The target is a Chryseobacterium protein containing a secretion system C-terminal sorting domain: MKFKLLFTALSLSLSLAAYGQNISFESAEGYTLGEINNQQGWSYYGTTTPNTATIINTTSTLGTNSANVLGTNSFDDGGIRKNVVGFNKTEFSFDYKISALDESDYFIAVRDNSNTILAAFVINYEQGNVAIYDGIIDDAIETSIDVTPNTWYNFKMVVDMTNHSVQYFLNNTSLGSKNFLTTTTGFQVIDFAYDDFDSGFTVDNIKILNADNLSTAEISQVNHLNVYPNPTTDYLHILTKENIEDVEIYDLSGKLVIRDRSGKNEISVSFLKTATYIIKVKTKQSTFSAKFSKK

The starting design is an 80-residue minibinder: MKLKFKYGDLVYAELDENGKVLKVSITITDLEILKQAYKSIVKQVKENNEGLTSEQVKAILRSIKILFKSHKPEIEEKNK

This is the structural model for those sequences.
Amino acid sequence: MKFKLLFTALSLSLSLAAYGQNISFESAEGYTLGEINNQQGWSYYGTTTPNTATIINTTSTLGTNSANVLGTNSFDDGGIRKNVVGFNKTEFSFDYKISALDESDYFIAVRDNSNTILAAFVINYEQGNVAIYDGIIDDAIETSIDVTPNTWYNFKMVVDMTNHSVQYFLNNTSLGSKNFLTTTTGFQVIDFAYDDFDSGFTVDNIKILNADNLSTAEISQVNHLNVYPNPTTDYLHILTKENIEDVEIYDLSGKLVIRDRSGKNEISVSFLKTATYIIKVKTKQSTFSAKFSKK
Amino acid sequence: MKLKFKYGDLVYAELDENGKVLKVSITITDLEILKQAYKSIVKQVKENNEGLTSEQVKAILRSIKILFKSHKPEIEEKNK
Repeated sequence: MKFKLLFTALSLSLSLAAYGQNISFESAEGYTLGEINNQQGWSYYGTTTPNTATIINTTSTLGTNSANVLGTNSFDDGGIRKNVVGFNKTEFSFDYKISALDESDYFIAVRDNSNTILAAFVINYEQGNVAIYDGIIDDAIETSIDVTPNTWYNFKMVVDMTNHSVQYFLNNTSLGSKNFLTTTTGFQVIDFAYDDFDSGFTVDNIKILNADNLSTAEISQVNHLNVYPNPTTDYLHILTKENIEDVEIYDLSGKLVIRDRSGKNEISVSFLKTATYIIKVKTKQSTFSAKFSKK
Repeated sequence: MKLKFKYGDLVYAELDENGKVLKVSITITDLEILKQAYKSIVKQVKENNEGLTSEQVKAILRSIKILFKSHKPEIEEKNK
């Protein structure tokens, strides 16, 4: 009985670490309308005062709720902050909109536990220009992209602790890559902040995903793939009409155990241990995946 | 070239065309008045920028924002 309970608890912990986090501020996630401070590990950044940062239901990109931070003209840096569990390679994305130009500057930062910035977006107040943080020169570098007030944009960064690099994206278009200090210890804190010159921002659909590994959630979101036999002993046959570019097989811990770029519809698995695996098949047009059992 | 901005007797700012602050005096002691003064001076810059490039206007507005942000601690210390 104790061994089964311990095993169940360990299995749950491993699943959470493998997939990352999604935050959409919904009641099913434990959020309630109103003050965000102390809900689900959120806290104030800087000098933000009560009732400035709230969960609202008047605008959103996912579900009905979002997090909103009002402009209060404090002339001080403010916003919201959360401690998070990042990965060796983390995909961090969110939907974001500013309420006005000619007022606040906005900054969205990822930090380690020593408060050192790994990566950031900065949106300037004049034109809504999006700048990307360079952690080597400690400065944000303007891009060619300006955002419009009251318009949702998807921001994304891919933070790589091995290479100490970050790739930045707006609406899936690359804004470029930068580096950060090799002394940083991890992806550990996220800030959504502003200097509060009377305009604020709204955020929704936050994702913090493991970019090193194929997740079970990714499998549920791709096209169905027929593989046979299942279970198998020696070979796995891939039933598809599309030309195969890449086949990857992962164990359930997310470790890549086979990669085949031959384009064949048949993969030898005879040397794999008896276990359950995930196969991912990439074609020019699609990505497919399935689970299979090796005997 | 010198650009002059004022808000009553409470704010005087003189900048060059590239946003360099040449002279400044801000004697505001109330935060709500500081907010109103900032908005008034931003309006002055936007309405009176003939002969300036877009980059010059940005630099001037940035400098004005910094001046007003920097003054808030002085109000807080004085009203302590």

The site lies mostly in target loops, where the aromatic residues F75, Y125 and F197 sit among acidic ones, including D76, D77, D102, D105, E126, D195 and D198. The binder faces it with helices 1 and 2. All structures and binding effects described here are computed, and only experiments could confirm them. Mutations are always in the binder, and each mutant is made from, and compared with, the best design so far.

The first mutant is V11I+F68Y+K69R. In helix 2, F68 rests on target F75, while K69 pairs with target D77 and lies against F197; V11, in strand 2, has no lasting target contact. Predicted affinity decreases, and the starting design is kept. The mutant cannot be placed reliably on the target, so its contacts are unknown, though the larger groups at 68 and 69 may fit less well.

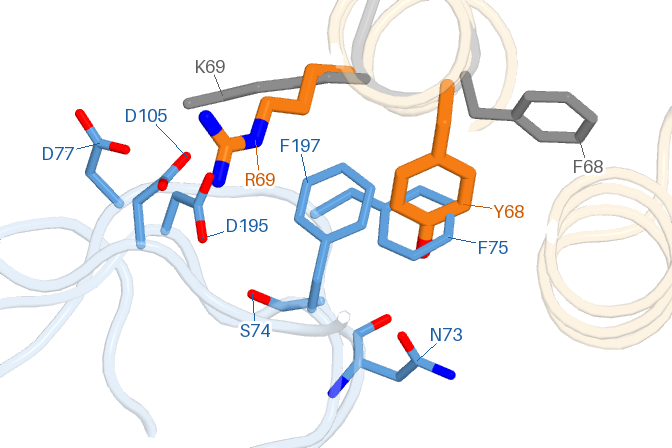
K69R and F68Y overlaid on the earlier pose near target F75, D77 and F197, with old side chains in gray, new ones in orange and target residues in blue. Only one of the repeated predictions is pictured each time, with dashes for its possible hydrogen bonds; the text goes by what most predictions agree on, which may be fewer bonds.

I33T+L34M changes neighbors in helix 1, of which only L34 meets the target, at F75. The mutant is predicted to bind more tightly and becomes the best design so far. M34 still lies on target F75, T33 makes no steady contact, and binder K58 stops packing against target Q127. Flexible methionine may adapt better to the ring, but its effect cannot be separated from that of T33.

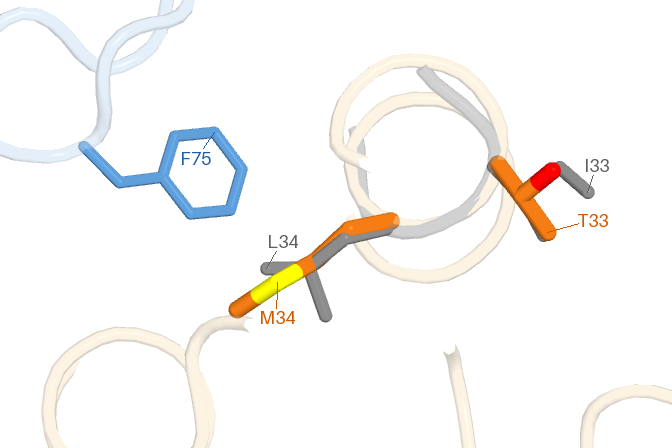
L34M and I33T with target F75, the old binder overlaid on the new pose.

K65Y+K72R replaces two helix 2 lysines. K65 forms salt bridges with target D105 and D195, hydrogen-bonds to the E103 backbone and lies against Y125 and F197; K72 meets target F75 and D76. The modelled interaction gets much weaker, and both lysines stay. No dependable pose emerges. Tyrosine probably leaves the aspartates around position 65 without a compensating charge, although R72 may also contribute.

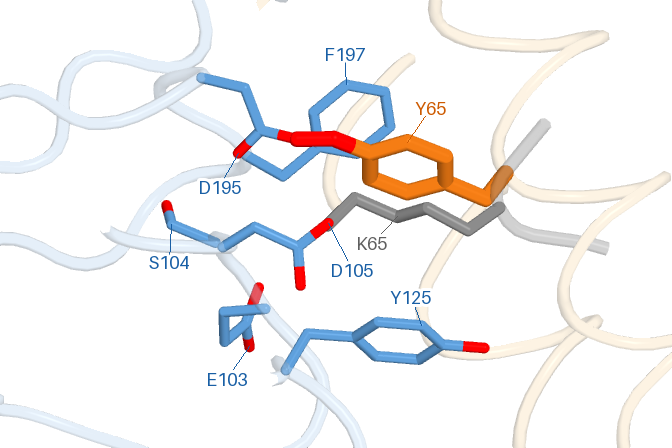
K65Y among target E103, D105, Y125, D195 and F197.

K65A+K69R+K72L alters the same two lysines along with K69, which now bridges target D77 and D195 beside F197. Predicted affinity decreases sharply, and the mutant is dropped. Its placement is uncertain, but removing two positive charges that face an acidic surface is a likely cause.

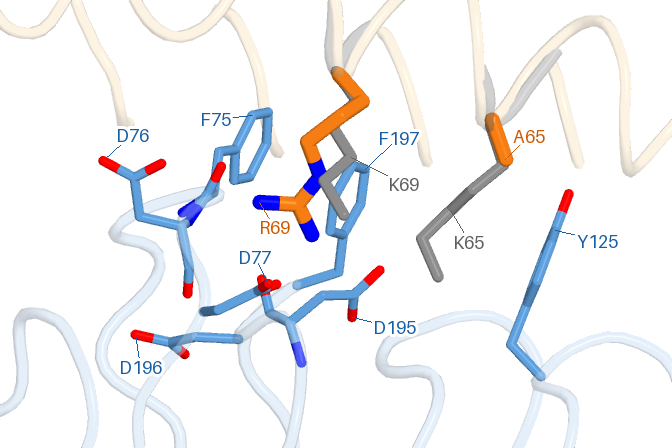
K69R and K65A overlaid on the earlier pose near target D77, Y125, D195 and F197.

In L61K+K72L, the original L61 of helix 2 touches target E126 and hydrogen-bonds through its backbone to Y125, while K72 pairs with target D76. The pair is predicted to weaken binding and is not kept. The new contacts cannot be assigned. A lysine at 61 apparently does not make up for losing the salt bridge at 72, and may carry its own cost.

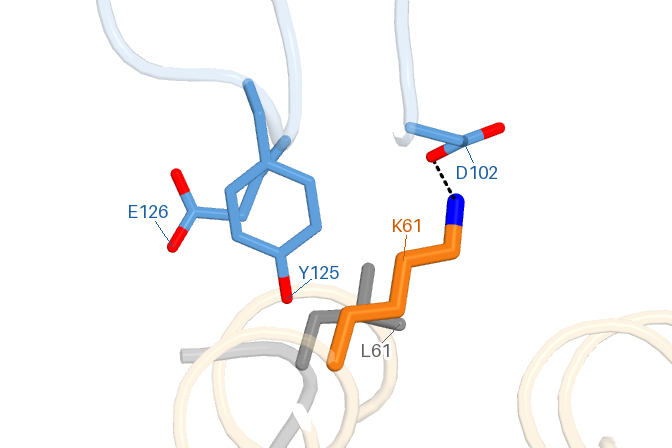
L61K beside target D102, Y125 and E126.

M34Q+K58E+R62Q spans both helices. M34 lies on target F75, K58 pairs with target E142, and R62 bridges target D105 and E126 alongside Y125. This mutant is predicted to bind much more weakly and is set aside. It has no reliable pose. Plausibly, E58 repels the nearby target glutamates, Q62 gives up the salt bridges, and Q34 offers the ring a more polar partner.

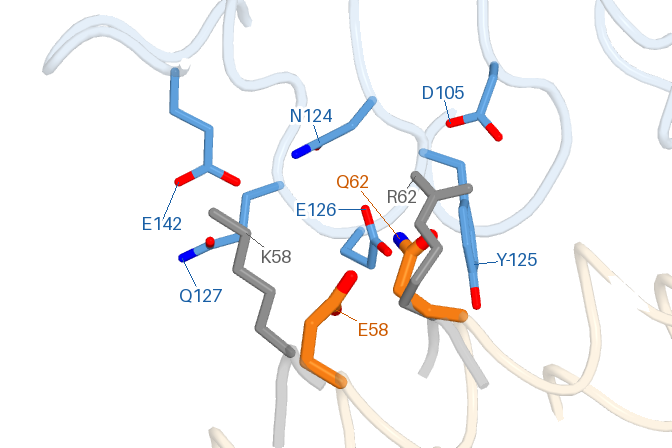
R62Q and K58E overlaid on the earlier pose near target D105, E126 and E142.

M34L+L61Q+I66L exchanges the methionine on target F75, the leucine against target E126, and a helix 2 isoleucine without steady target contact. The modelled interaction gets weaker, so none is retained. L34 still meets target F75, and Q61 keeps the old contacts while adding packing against target Y125. Elsewhere, binder L31 loses its backbone hydrogen bond to target N73, and binder E76 approaches the like-charged target D76. These shifts may outweigh the added packing.

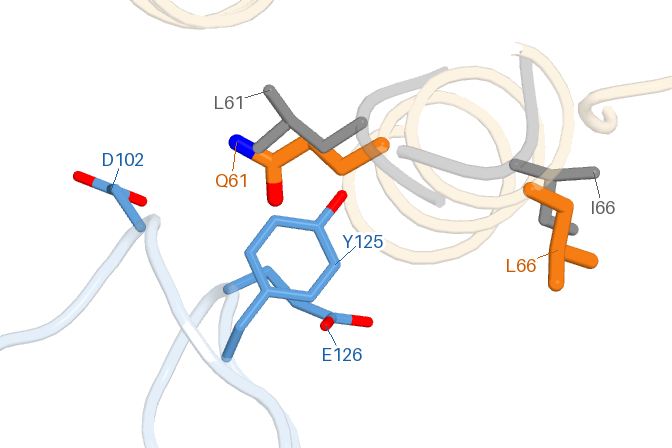
L61Q and I66L with target D102, Y125 and E126.

N18H+Y38M+K65D involves a loop residue outside the interface, the lysine between target D105 and D195, and Y38 of helix 1, which touches target F197 and hydrogen-bonds to the D102 backbone. Predicted affinity decreases greatly, and the mutant is discarded. The complex is too uncertain to interpret, but an aspartate at 65 would probably repel its acidic neighbors, and losing the ring at 38 may add to the cost.

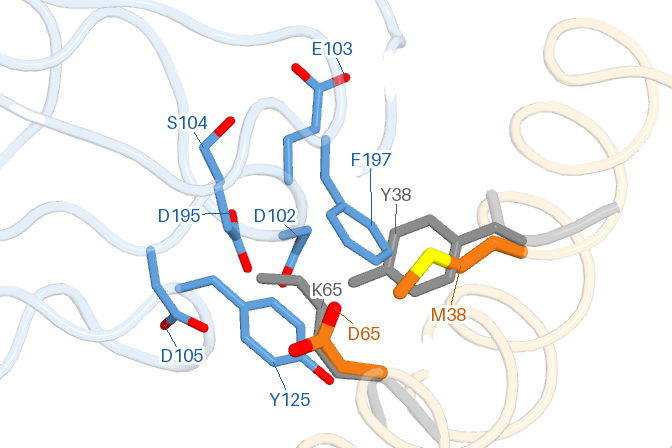
K65D and Y38M overlaid on the earlier pose near target D102, D105, D195 and F197.

L31N+L61V replaces a leucine in each helix; their backbones hydrogen-bond to target N73 and Y125, respectively. The pair is predicted to weaken binding substantially, and both leucines stay. No trustworthy pose is obtained, and the earlier contacts do not explain so large an effect. One possibility is that asparagine and valine support a helix less well than leucine does.

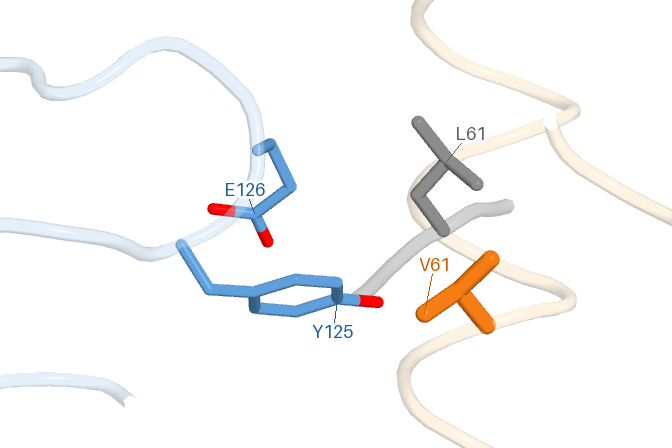
L61V overlaid on the earlier pose beside target Y125 and E126.

K46E+R62Q changes K46 of helix 1, the partner of target D102, and R62, the partner of target D105 and E126. The modelled interaction gets far weaker, and the mutant is not carried forward. Its binding geometry is unresolved. Reversing one charge and removing another probably spoils the match to this acidic part of the site.

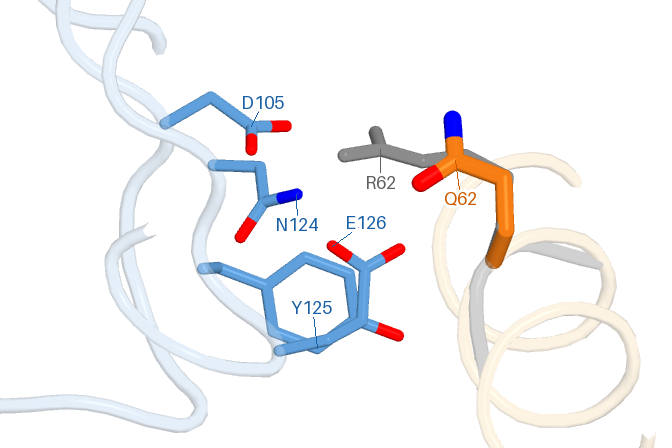
R62Q overlaid on the earlier pose near target D105, N124, Y125 and E126.

In L15F+L31Q+Y38F, the original L15 sits in strand 2 without steady target contact, the L31 backbone bonds to target N73, and Y38 meets target F197 and the D102 backbone. Predicted affinity increases greatly, making this the best design so far. F38 gives up the hydrogen bond but touches both Y125 and F197 of the target. Q31 keeps the backbone bond, and F15 stays outside the interface. Binder V42 and F68 gain packing on target Y125 and F197, respectively, although K58, R62 and K69 lose some contacts. Removing the hydroxyl may let the aromatic surfaces settle together, but the other two mutations could share the credit.

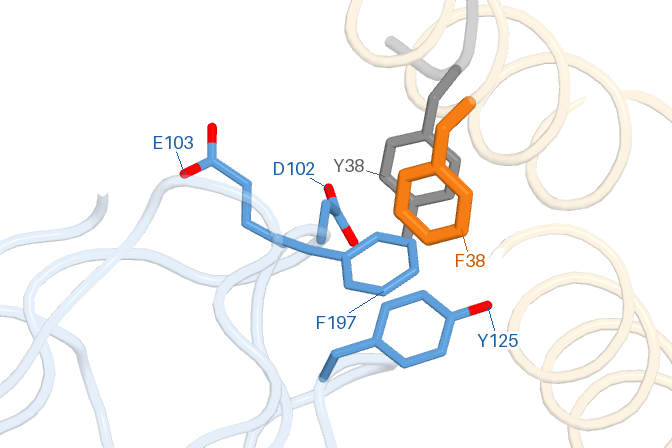
Y38F among target D102, E103, Y125 and F197.

F38V+R62L+K65L puts aliphatic residues at three positions. F38 and K65 both lie against target Y125 and F197, K65 retains its salt bridges, and R62 now only grazes target Y125 and E126. The mutant is predicted to bind far more weakly and is rejected. It cannot be positioned with confidence. Hydrophobicity alone seems unable to replace a broad ring and paired charges.

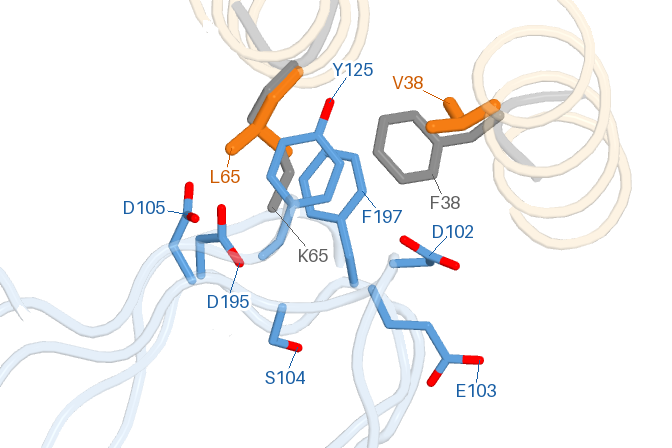
K65L and F38V overlaid on the earlier pose near target D105, Y125, D195 and F197.

Q31P+M34L+F38Y runs along helix 1, where Q31 bonds to target N73, M34 touches target F75, and F38 touches target Y125 and F197. Predicted affinity decreases steeply, leaving the best design so far unchanged. No clear pose is available. Proline may distort the backbone, and the other two mutations each undo part of an earlier favorable set.

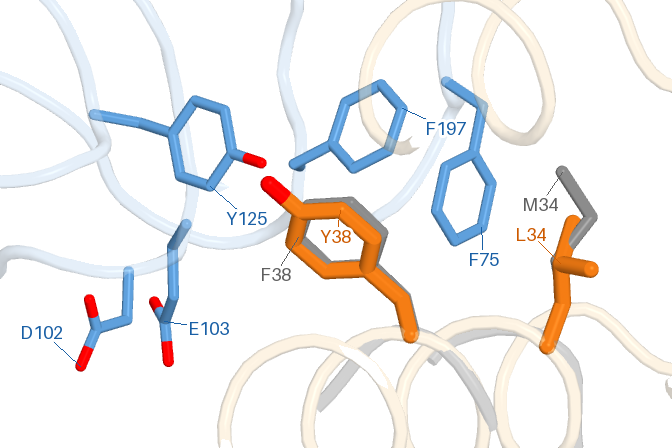
F38Y and M34L overlaid on the earlier pose near target F75, Y125 and F197.

A13L+I41L alters strand 2 and helix 1 at positions with no persistent target contact. The modelled interaction gets stronger, and both mutations are carried forward. Neither leucine engages the target, yet binder K39 gains a salt bridge to target D198, and binder R62 and K69 regain contacts with target Y125 and D195, respectively. The Q31 backbone bond to target N73 is lost. The benefit is presumably indirect, perhaps through internal packing that adjusts the helices.

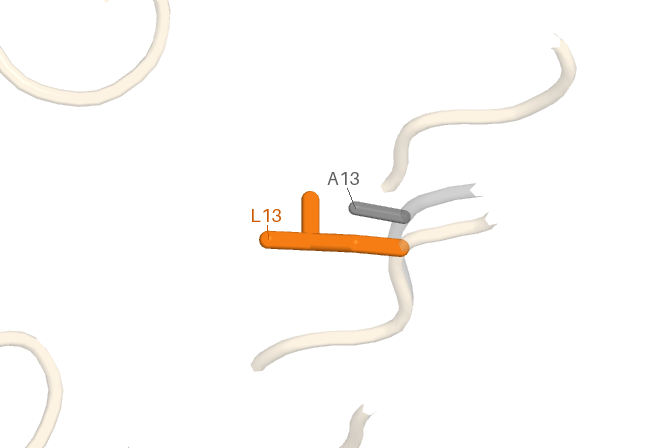
A13L in the binder, with no target residue near enough to draw.

S54D+K69N lies in helix 2, where S54 only brushes target Q127 and K69 bridges target D77 and D195 while resting on F197. The pair is predicted to weaken binding markedly and is not adopted. Neither new residue holds a target contact, and binder Q31 and K39 lose their respective contacts with target F75 and D198. Short, neutral asparagine probably cannot stand in for lysine, though the added negative charge at 54 may matter too.

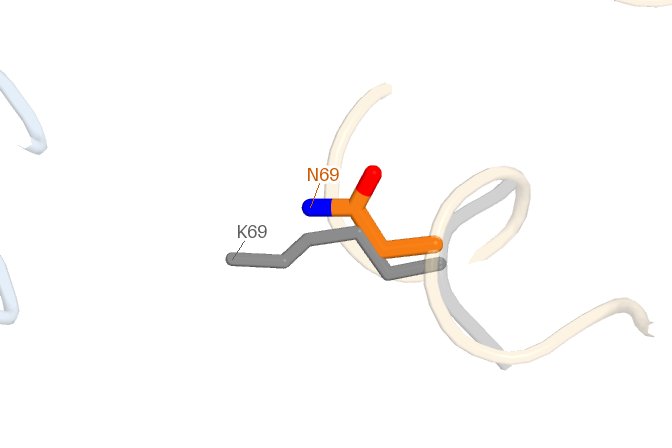
K69N with the old binder overlaid on the new pose and no target residue near enough to draw.

K35R+F38I changes two helix 1 residues: K35, which touches target N73 and pairs with D198, and F38, against target Y125 and F197. The mutant is predicted to bind much more weakly and is dropped. Its contacts are undetermined. Since charge is preserved, shape is the likelier cause, whether the branched isoleucine replacing a flat ring or the bulkier arginine.

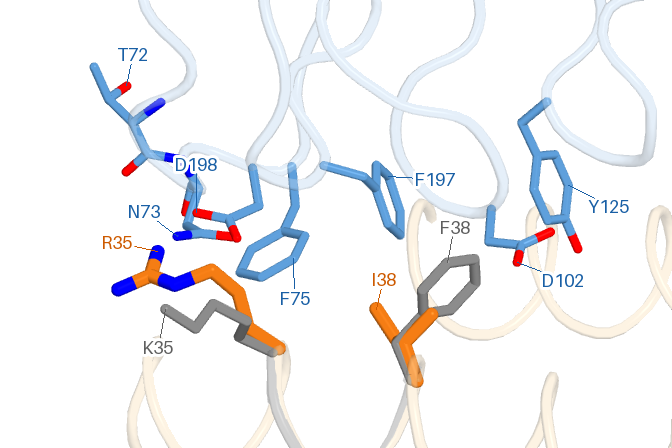
K35R and F38I overlaid on the earlier pose near target N73, Y125, F197 and D198.

F38L+K69L replaces two residues that touch target F197, the lysine also pairing with target D77 and D195. Predicted affinity decreases sharply, and neither mutation is kept. No reliable complex is obtained, but leucine offers neither an aromatic face nor a charge, and both losses probably matter.

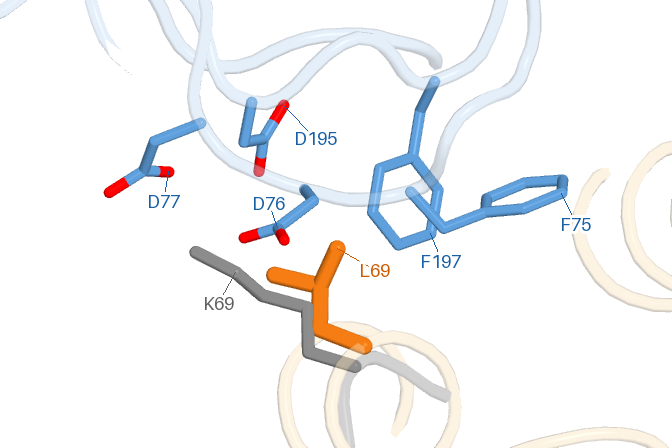
K69L overlaid on the earlier pose near target D77, D195 and F197.

The best design overall carries A13L+L15F+L31Q+I33T+L34M+Y38F+I41L and is predicted to bind much more tightly than the start, with a confidently modelled interface. Its sequence is: MKLKFKYGDLVYLEFDENGKVLKVSITITDQETMKQAFKSLVKQVKENNEGLTSEQVKAILRSIKILFKSHKPEIEEKNK

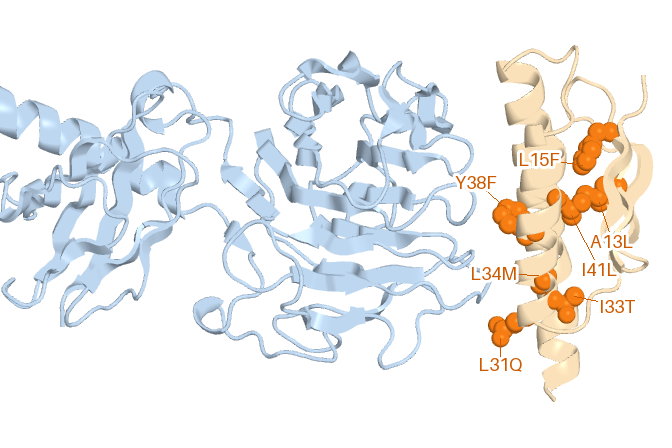
The final complex, with the target in pale blue, the binder in pale orange and side chains that differ from the start as orange spheres.

The predictions favor a binder that meets the target's acidic loops with long, positively charged side chains and covers its aromatic rings. Lysine suits binder positions 65 and 69, where the charged tips reach target D105, D195 and D77 while the chains lie against F197. Around them, binder K35 and K39 pair with target D198, K46 with D102, K58 with E142, R62 with D105 and E126, and K72 with D76. The favored nonpolar contacts are phenylalanine at 38 against target Y125 and F197, supported by binder V42 and F68, and methionine at 34 against target F75. Leucine is retained at 61, and positions outside the interface, such as 13 and 41, may help indirectly.

Because every mutant combines mutations, preferences at single positions remain inferences. The predictions disfavor combinations that remove or reverse the interface's positive charges, put a nonaromatic residue at 38, or replace L61. Even arginine in place of lysine, at 35, 69 or 72, appears only in mutants predicted to bind more weakly.